# Variants of an antibody Fv designed against a Paracoccus TfoX domain protein

The starting design was an antibody Fv modelled against a TfoX N-terminal domain-containing protein from Paracoccus.

Target sequence: MVRDPGLEQAIRDDLGDVPALSEKPMFGGLCFLSHGNMICAARQGGAMYRVGKPRYHDALALPGAAPMIHGGREKPGYVWLPDPQLSDDATRARLTGWALECVAALPPKE

Starting design: VH: QVQLVQSGAEVKKPGSSVKVSCKASGGNSNVSTVHWVRQAPGQGLEWIGRILPLFDYTNYNQKFKGRATITADKSTSTAYMELSSLRSEDTAVYYCARKDGLSHGIIEYWGQGTLVTVSS VL: QIQLTQSPSSLSASVGDRVTITCSASSSVDRLYWYQQKPGKAPKAWIYYTSNLQSGVPSRFSGSGSGTDYTLTISSLQPEDFATYYCQQNLQSPLTFGGGTKVEIK

Residues are numbered sequentially along each chain. All structures and changes in binding came from computation, and none was measured.

The Fv met an acidic patch and an adjacent nonpolar surface. Heavy-chain Thr33, Arg50 and Lys99 converged on target Asp17, while light-chain Arg31 and Tyr49 engaged target Asp13. CDR-H2 covered the target's loop residues Val18 and Pro19 and its helical Leu100, Glu101 and Ala104. CDR-H1 lay by target Gly97, and CDR-H3 reached target Asp89 and Ala93.

## Round 1: Heavy-chain K99Y

Tyrosine replaced Lys99 of CDR-H3, which formed a salt bridge with target Asp17. Predicted affinity decreased. The variant could not be placed reliably, but losing a positive charge beside the aspartate was a plausible cause.

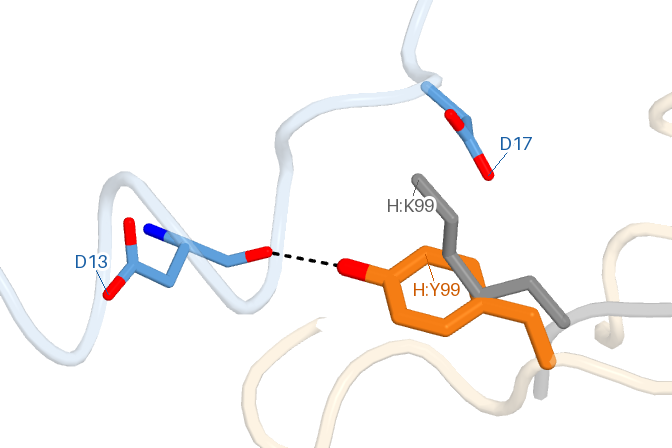
Heavy-chain K99Y, with the old side chain gray, the new one orange, and target Asp13 and Asp17 blue. Here and below, any dashes link polar atoms that lie close in one sampled model; the discussion ignores those that don't recur across predictions.

## Round 2: Heavy-chain L54Y

Leu54 of CDR-H2, resting against target Leu100, Glu101 and Ala104, became tyrosine. The variant was predicted to bind far more weakly. No dependable structure emerged, although the ring may have been too large to fit against the helix.

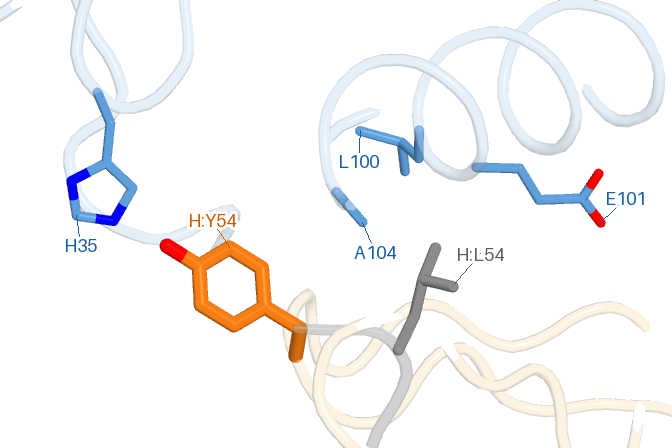
Heavy-chain L54Y with target His35, Leu100, Glu101 and Ala104.

## Round 3: Heavy-chain Y57M

Methionine replaced Tyr57, a CDR-H2 residue lying against target Pro19. This was predicted to impair binding severely. The new geometry was uncertain, but aromatic rings often stack well on proline, and a flexible methionine may have been a poor substitute.

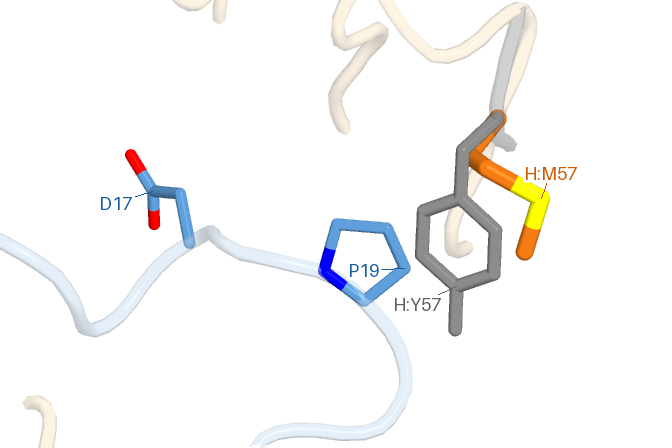
Heavy-chain Y57M with target Asp17 and Pro19.

## Round 4: Heavy-chain L52F and F55Y, light-chain R31K

In CDR-H2, Leu52 touched target Val18, and Phe55 touched target Pro19, Leu100 and Ala104. Light-chain Arg31 hydrogen-bonded to target Gln9 and paired with Asp13. Mutating all three left predicted affinity about unchanged, and the starting design remained the current lead.

Phe52 added contact with target Asp17, and Tyr55 reached target Val18 and hydrogen-bonded to Ser34. However, Lys31 only grazed the arginine's partners, and heavy-chain Leu54 lost target Glu101. Gains and losses may have cancelled.

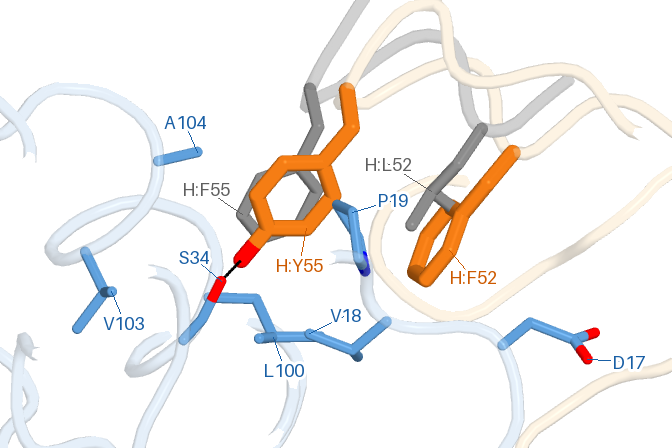
Heavy-chain L52F and F55Y with target residues including Asp17, Val18, Pro19 and Ser34.

## Round 5: Light-chain R31H

Arg31 of CDR-L1, the partner of target Gln9 and Asp13, became histidine. Predicted binding weakened, and the complex could not be modelled with confidence. Shorter and mostly neutral, histidine probably complemented the acidic patch less well than arginine or lysine.

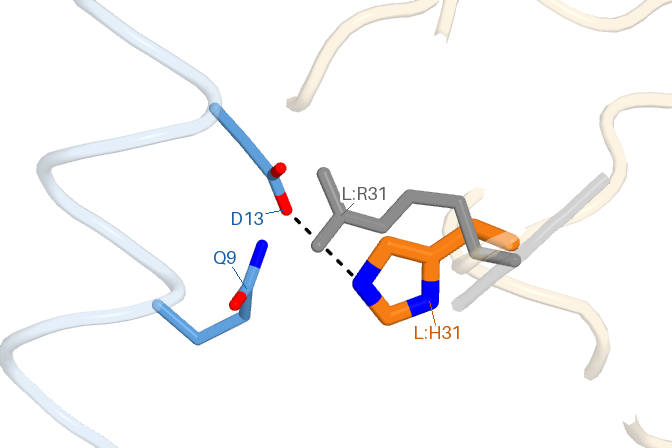
Light-chain R31H with target Gln9 and Asp13.

## Round 6: Heavy-chain G101P

Proline replaced Gly101 of CDR-H3, which only brushed target Asp14 and Ala93. Predicted affinity increased, and this variant became the current lead.

Pro101 made only glancing contact with target Asp13, Asp14, Thr96 and Leu100. Heavy-chain Phe55 gained target Val103, while heavy-chain Asn30 lost its hydrogen bond to target Glu101. These contacts did not clearly explain the gain; proline may have stiffened the loop in a suitable shape.

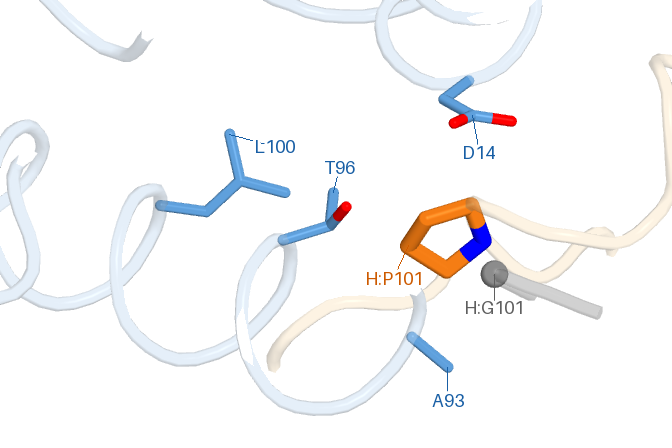
Heavy-chain G101P with target Asp14, Ala93, Thr96 and Leu100.

## Round 7: Heavy-chain K99R

Lys99, paired with target Asp17, was exchanged for arginine. Predicted binding stayed much the same, and lysine was retained. Arg99 preserved the salt bridge and added a hydrogen bond to the backbone of target Asp13, suggesting that the charge mattered more than the extra bond.

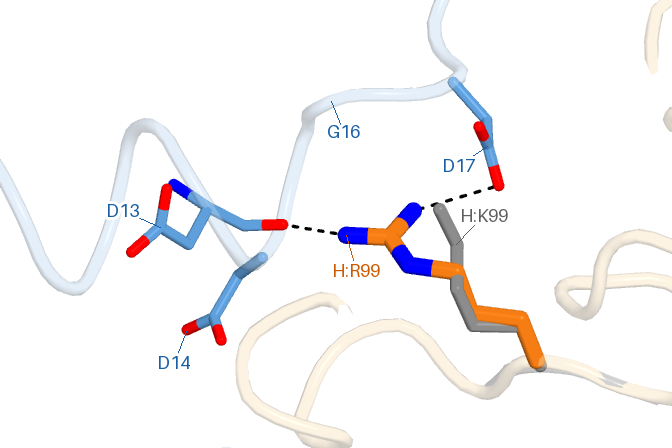
Heavy-chain K99R with target Asp13, Asp14, Gly16 and Asp17.

## Round 8: Heavy-chain F55Y

Phe55, now against target Pro19, Leu100, Val103 and Ala104, was mutated alone to tyrosine. The variant was predicted to bind more weakly. Tyr55 gained target Val18 but lost Leu100 and Val103, and lacked the Ser34 hydrogen bond of round 4. Without that partner, the hydroxyl may have suited this nonpolar surface poorly.

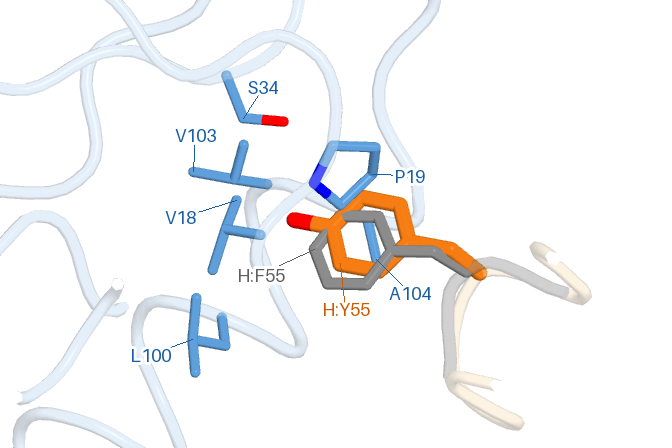
Heavy-chain F55Y with target Val18, Pro19, Ser34, Leu100, Val103 and Ala104.

## Round 9: Heavy-chain K99F

Phenylalanine took the place of Lys99 opposite target Asp17. Predicted affinity decreased sharply, and no trustworthy placement was obtained. Together with the tyrosine and arginine variants, this pointed to a need for positive charge here.

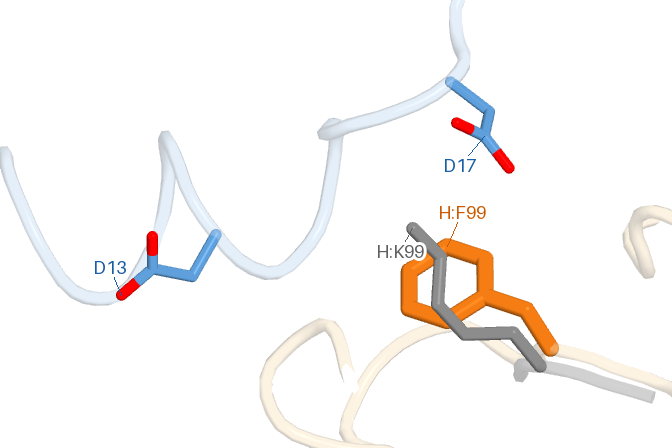
Heavy-chain K99F with target Asp13 and Asp17.

## Round 10: Heavy-chain L102G

Leu102 of CDR-H3, which in the current lead contacted target Asp14, Arg92 and Ala93, became glycine. The variant was predicted to bind far more tightly, and L102G was carried forward with G101P.

The Gly102 backbone hydrogen-bonded to target Asp14, while heavy-chain Leu52 and Pro101 settled against target Val18 and Thr96, respectively. Removing the side chain probably let the main chain approach the aspartate.

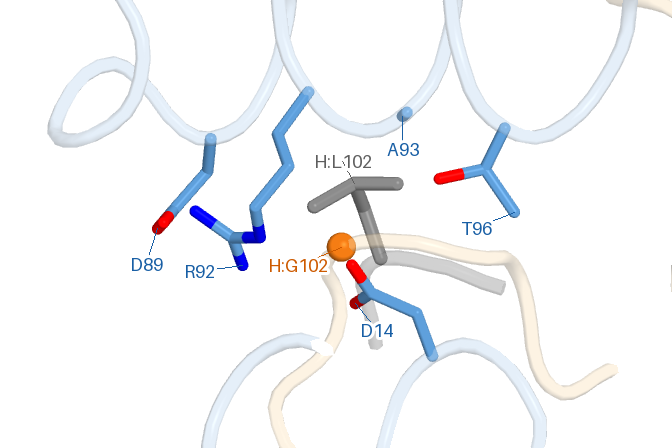
Heavy-chain L102G with target Asp14, Asp89, Arg92, Ala93 and Thr96.

## Round 11: Heavy-chain G102H

Histidine replaced Gly102, whose backbone bonded to target Asp14. This was predicted to impair binding greatly. His102 leaned on target Asp89 and Ala93 without making that bond, while heavy-chain Pro101 lost Ala93 and heavy-chain His104 no longer nestled against Asp89. The side chain appeared to displace its neighbours.

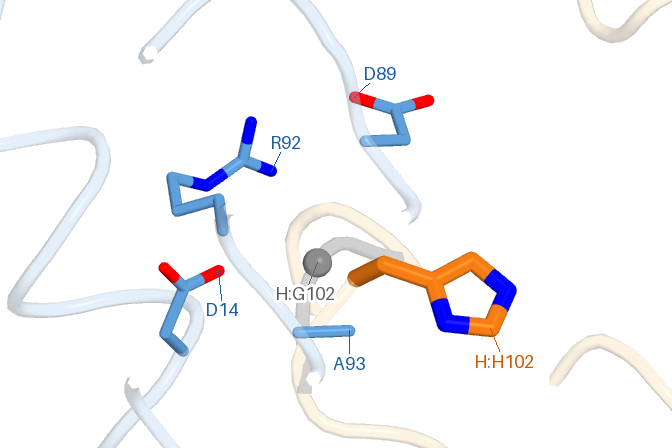
Heavy-chain G102H with target Asp14, Asp89, Arg92 and Ala93.

## Round 12: Heavy-chain V31W and G102N, light-chain Y49H

Before mutation, heavy-chain Val31 touched target Gly97, heavy-chain Gly102 bonded to target Asp14, and light-chain Tyr49 hydrogen-bonded to target Asp13. Predicted affinity decreased for the combination.

Trp31 spread along the target helix from Ala93 to Glu101, hydrogen-bonding to the latter. However, Asn102 shifted to target Asp89 and Ala93, His49 met target Gln9 instead of Asp13, and heavy-chain His104 lost its packing with Asp89. The lost aspartate bonds may have outweighed the added surface, though no mutation was isolated.

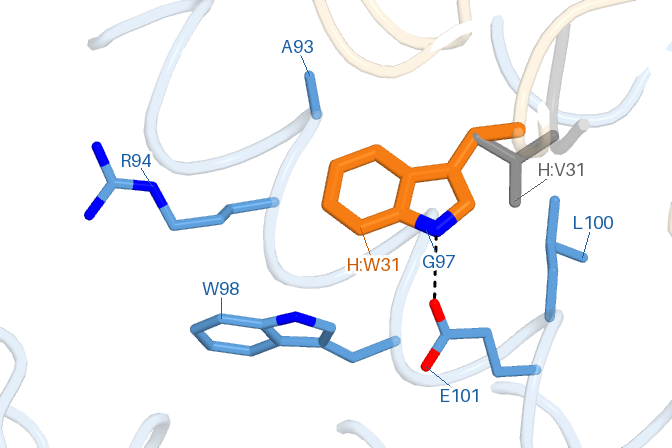
Heavy-chain V31W with target Ala93, Arg94, Gly97, Trp98, Leu100 and Glu101.

## Round 13: Heavy-chain V31T and L54V, light-chain L32T

Heavy-chain Val31 lay against target Gly97, and heavy-chain Leu54 against target Leu100, Glu101 and Ala104. Light-chain Leu32 had no persistent target partner. Together, the mutations were predicted to improve binding, and all three entered the current lead.

Thr31 added target Leu100, Val54 kept target Leu100 and Ala104, and heavy-chain Phe55 gained target Val18. Thr32 still made no lasting contact. Compact side chains may have seated the loops better, but individual contributions could not be separated.

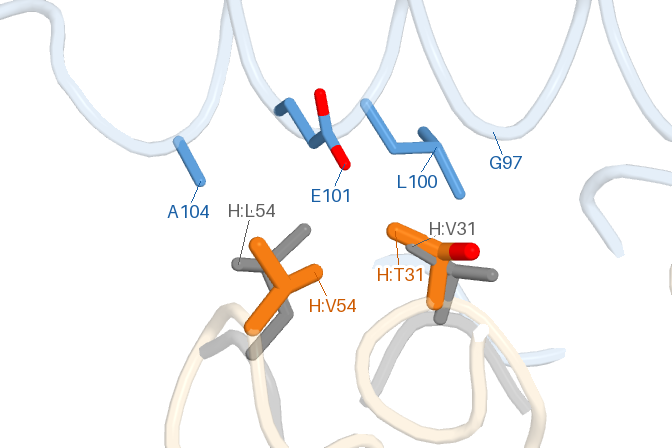
Heavy-chain V31T and L54V with target Gly97, Leu100, Glu101 and Ala104.

## Round 14: Heavy-chain T31L and R50Y, light-chain R31Y

Heavy-chain Thr31 touched target Gly97 and Leu100, while heavy-chain Arg50 and light-chain Arg31 formed salt bridges with target Asp17 and Asp13, respectively. The triple mutant was predicted to bind much more weakly.

Leu31 traded target Leu100 for Glu101, and light-chain Tyr31 rested on target Gln9. Heavy-chain Tyr50 and His35 hydrogen-bonded to target Asp17, but both salt bridges disappeared, as did contacts made by heavy-chain Asn28, Val54 and Tyr57. Lost charge pairing was a likely, though unisolated, contributor.

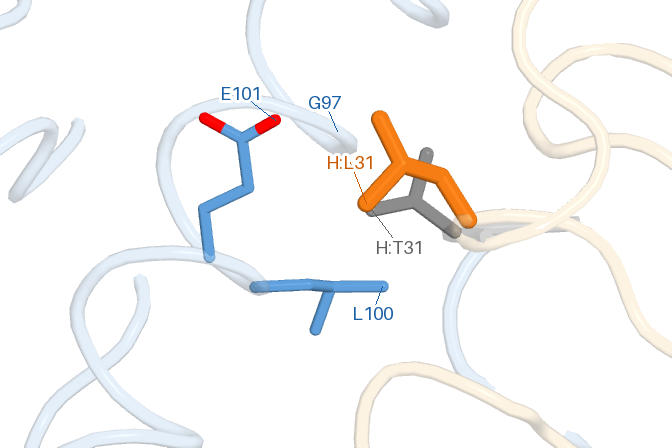
Heavy-chain T31L with target Gly97, Leu100 and Glu101.

## Round 15: Heavy-chain Y57K

Tyr57, by now spanning target Asp17, Val18 and Pro19, became lysine. Predicted affinity decreased. Lys57 retained only Pro19 and formed no salt bridge. As with methionine, a flexible chain seemed unable to replace the ring's broad face.

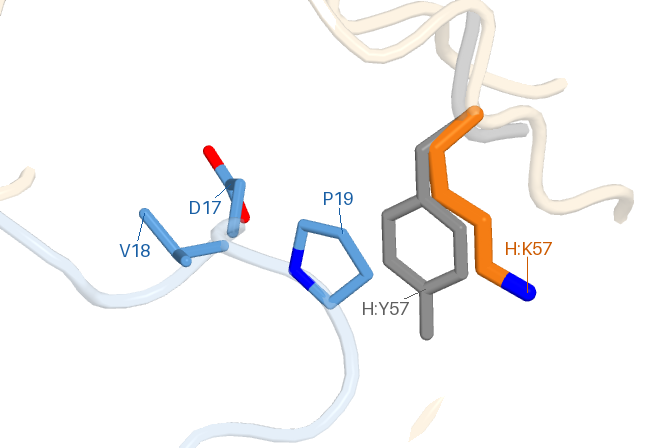
Heavy-chain Y57K with target Asp17, Val18 and Pro19.

## Round 16: Heavy-chain T33H, Y57W and P101Y

Thr33 hydrogen-bonded to target Asp17, Tyr57 covered target Asp17 to Pro19, and Pro101 touched target Ala93 and Thr96. Replacing all three was predicted to impair binding severely.

His33 bonded to the Asp17 backbone, Trp57 kept the tyrosine's partners, and Tyr101 additionally reached target Asp14, Gly97 and Leu100. Yet heavy-chain Lys99 lost its salt bridge, and heavy-chain Val54 lost target Leu100. The combined bulk may have pushed these residues out of position.

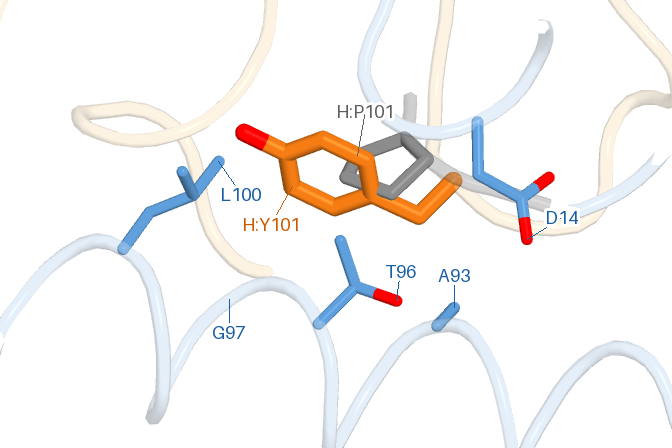
Heavy-chain P101Y with target Asp14, Ala93, Thr96, Gly97 and Leu100.

## Round 17: Heavy-chain G102H

Gly102, still bonded to target Asp14, was again mutated to histidine, now in the lead from round 13. Predicted affinity fell steeply. His102 met target Asp89 and Ala93, and both the backbone bond and the packing of heavy-chain His104 against Asp89 were lost. A new contact between heavy-chain Pro101 and target Asp14 apparently could not compensate.

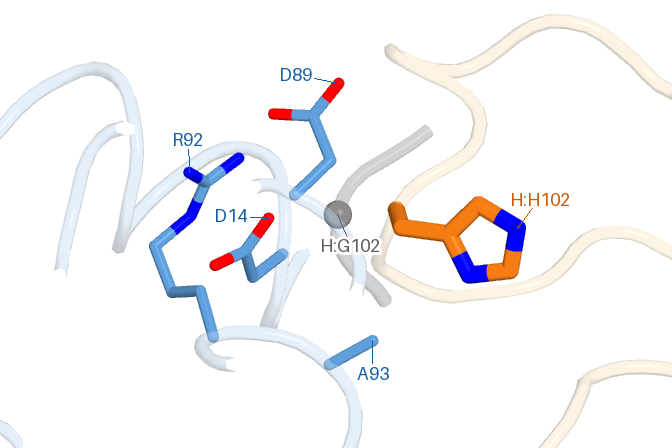
Heavy-chain G102H beside target Asp14, Asp89, Arg92 and Ala93.

## The final design and the target's preferences

The best design overall came from round 13 and was predicted to bind far more tightly than the start, through a confidently modelled interface. It carried heavy-chain V31T, L54V, G101P and L102G, and light-chain L32T.

Final design: VH: QVQLVQSGAEVKKPGSSVKVSCKASGGNSNTSTVHWVRQAPGQGLEWIGRILPVFDYTNYNQKFKGRATITADKSTSTAYMELSSLRSEDTAVYYCARKDPGSHGIIEYWGQGTLVTVSS VL: QIQLTQSPSSLSASVGDRVTITCSASSSVDRTYWYQQKPGKAPKAWIYYTSNLQSGVPSRFSGSGSGTDYTLTISSLQPEDFATYYCQQNLQSPLTFGGGTKVEIK

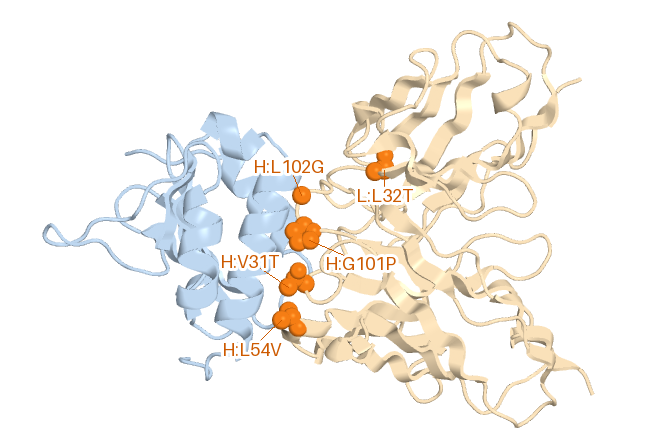
The whole final complex, with the target pale blue, the binder pale orange, and side chains differing from the start as orange spheres.

The predictions favored positive charge facing the target's aspartates: lysine or arginine at heavy-chain 99 and, on less direct evidence, arginine at heavy-chain 50 for Asp17, with light-chain Arg31 for Asp13. Heavy-chain Thr33 and His104 and light-chain Tyr49 supplied further hydrogen bonds. In CDR-H3, proline was preferred at 101 and glycine at 102, where the backbone could reach target Asp14.

On the nonpolar surface, the predictions favored heavy-chain Phe55 and Tyr57 around target Pro19, and a compact aliphatic residue at heavy-chain 54 against target Leu100 and Ala104. They argued against aromatic residues at heavy-chain 54 and 99, flexible chains at 57, and bulk at 102. Broader contact did not improve predicted binding when it came at the expense of the interactions with the target's aspartates.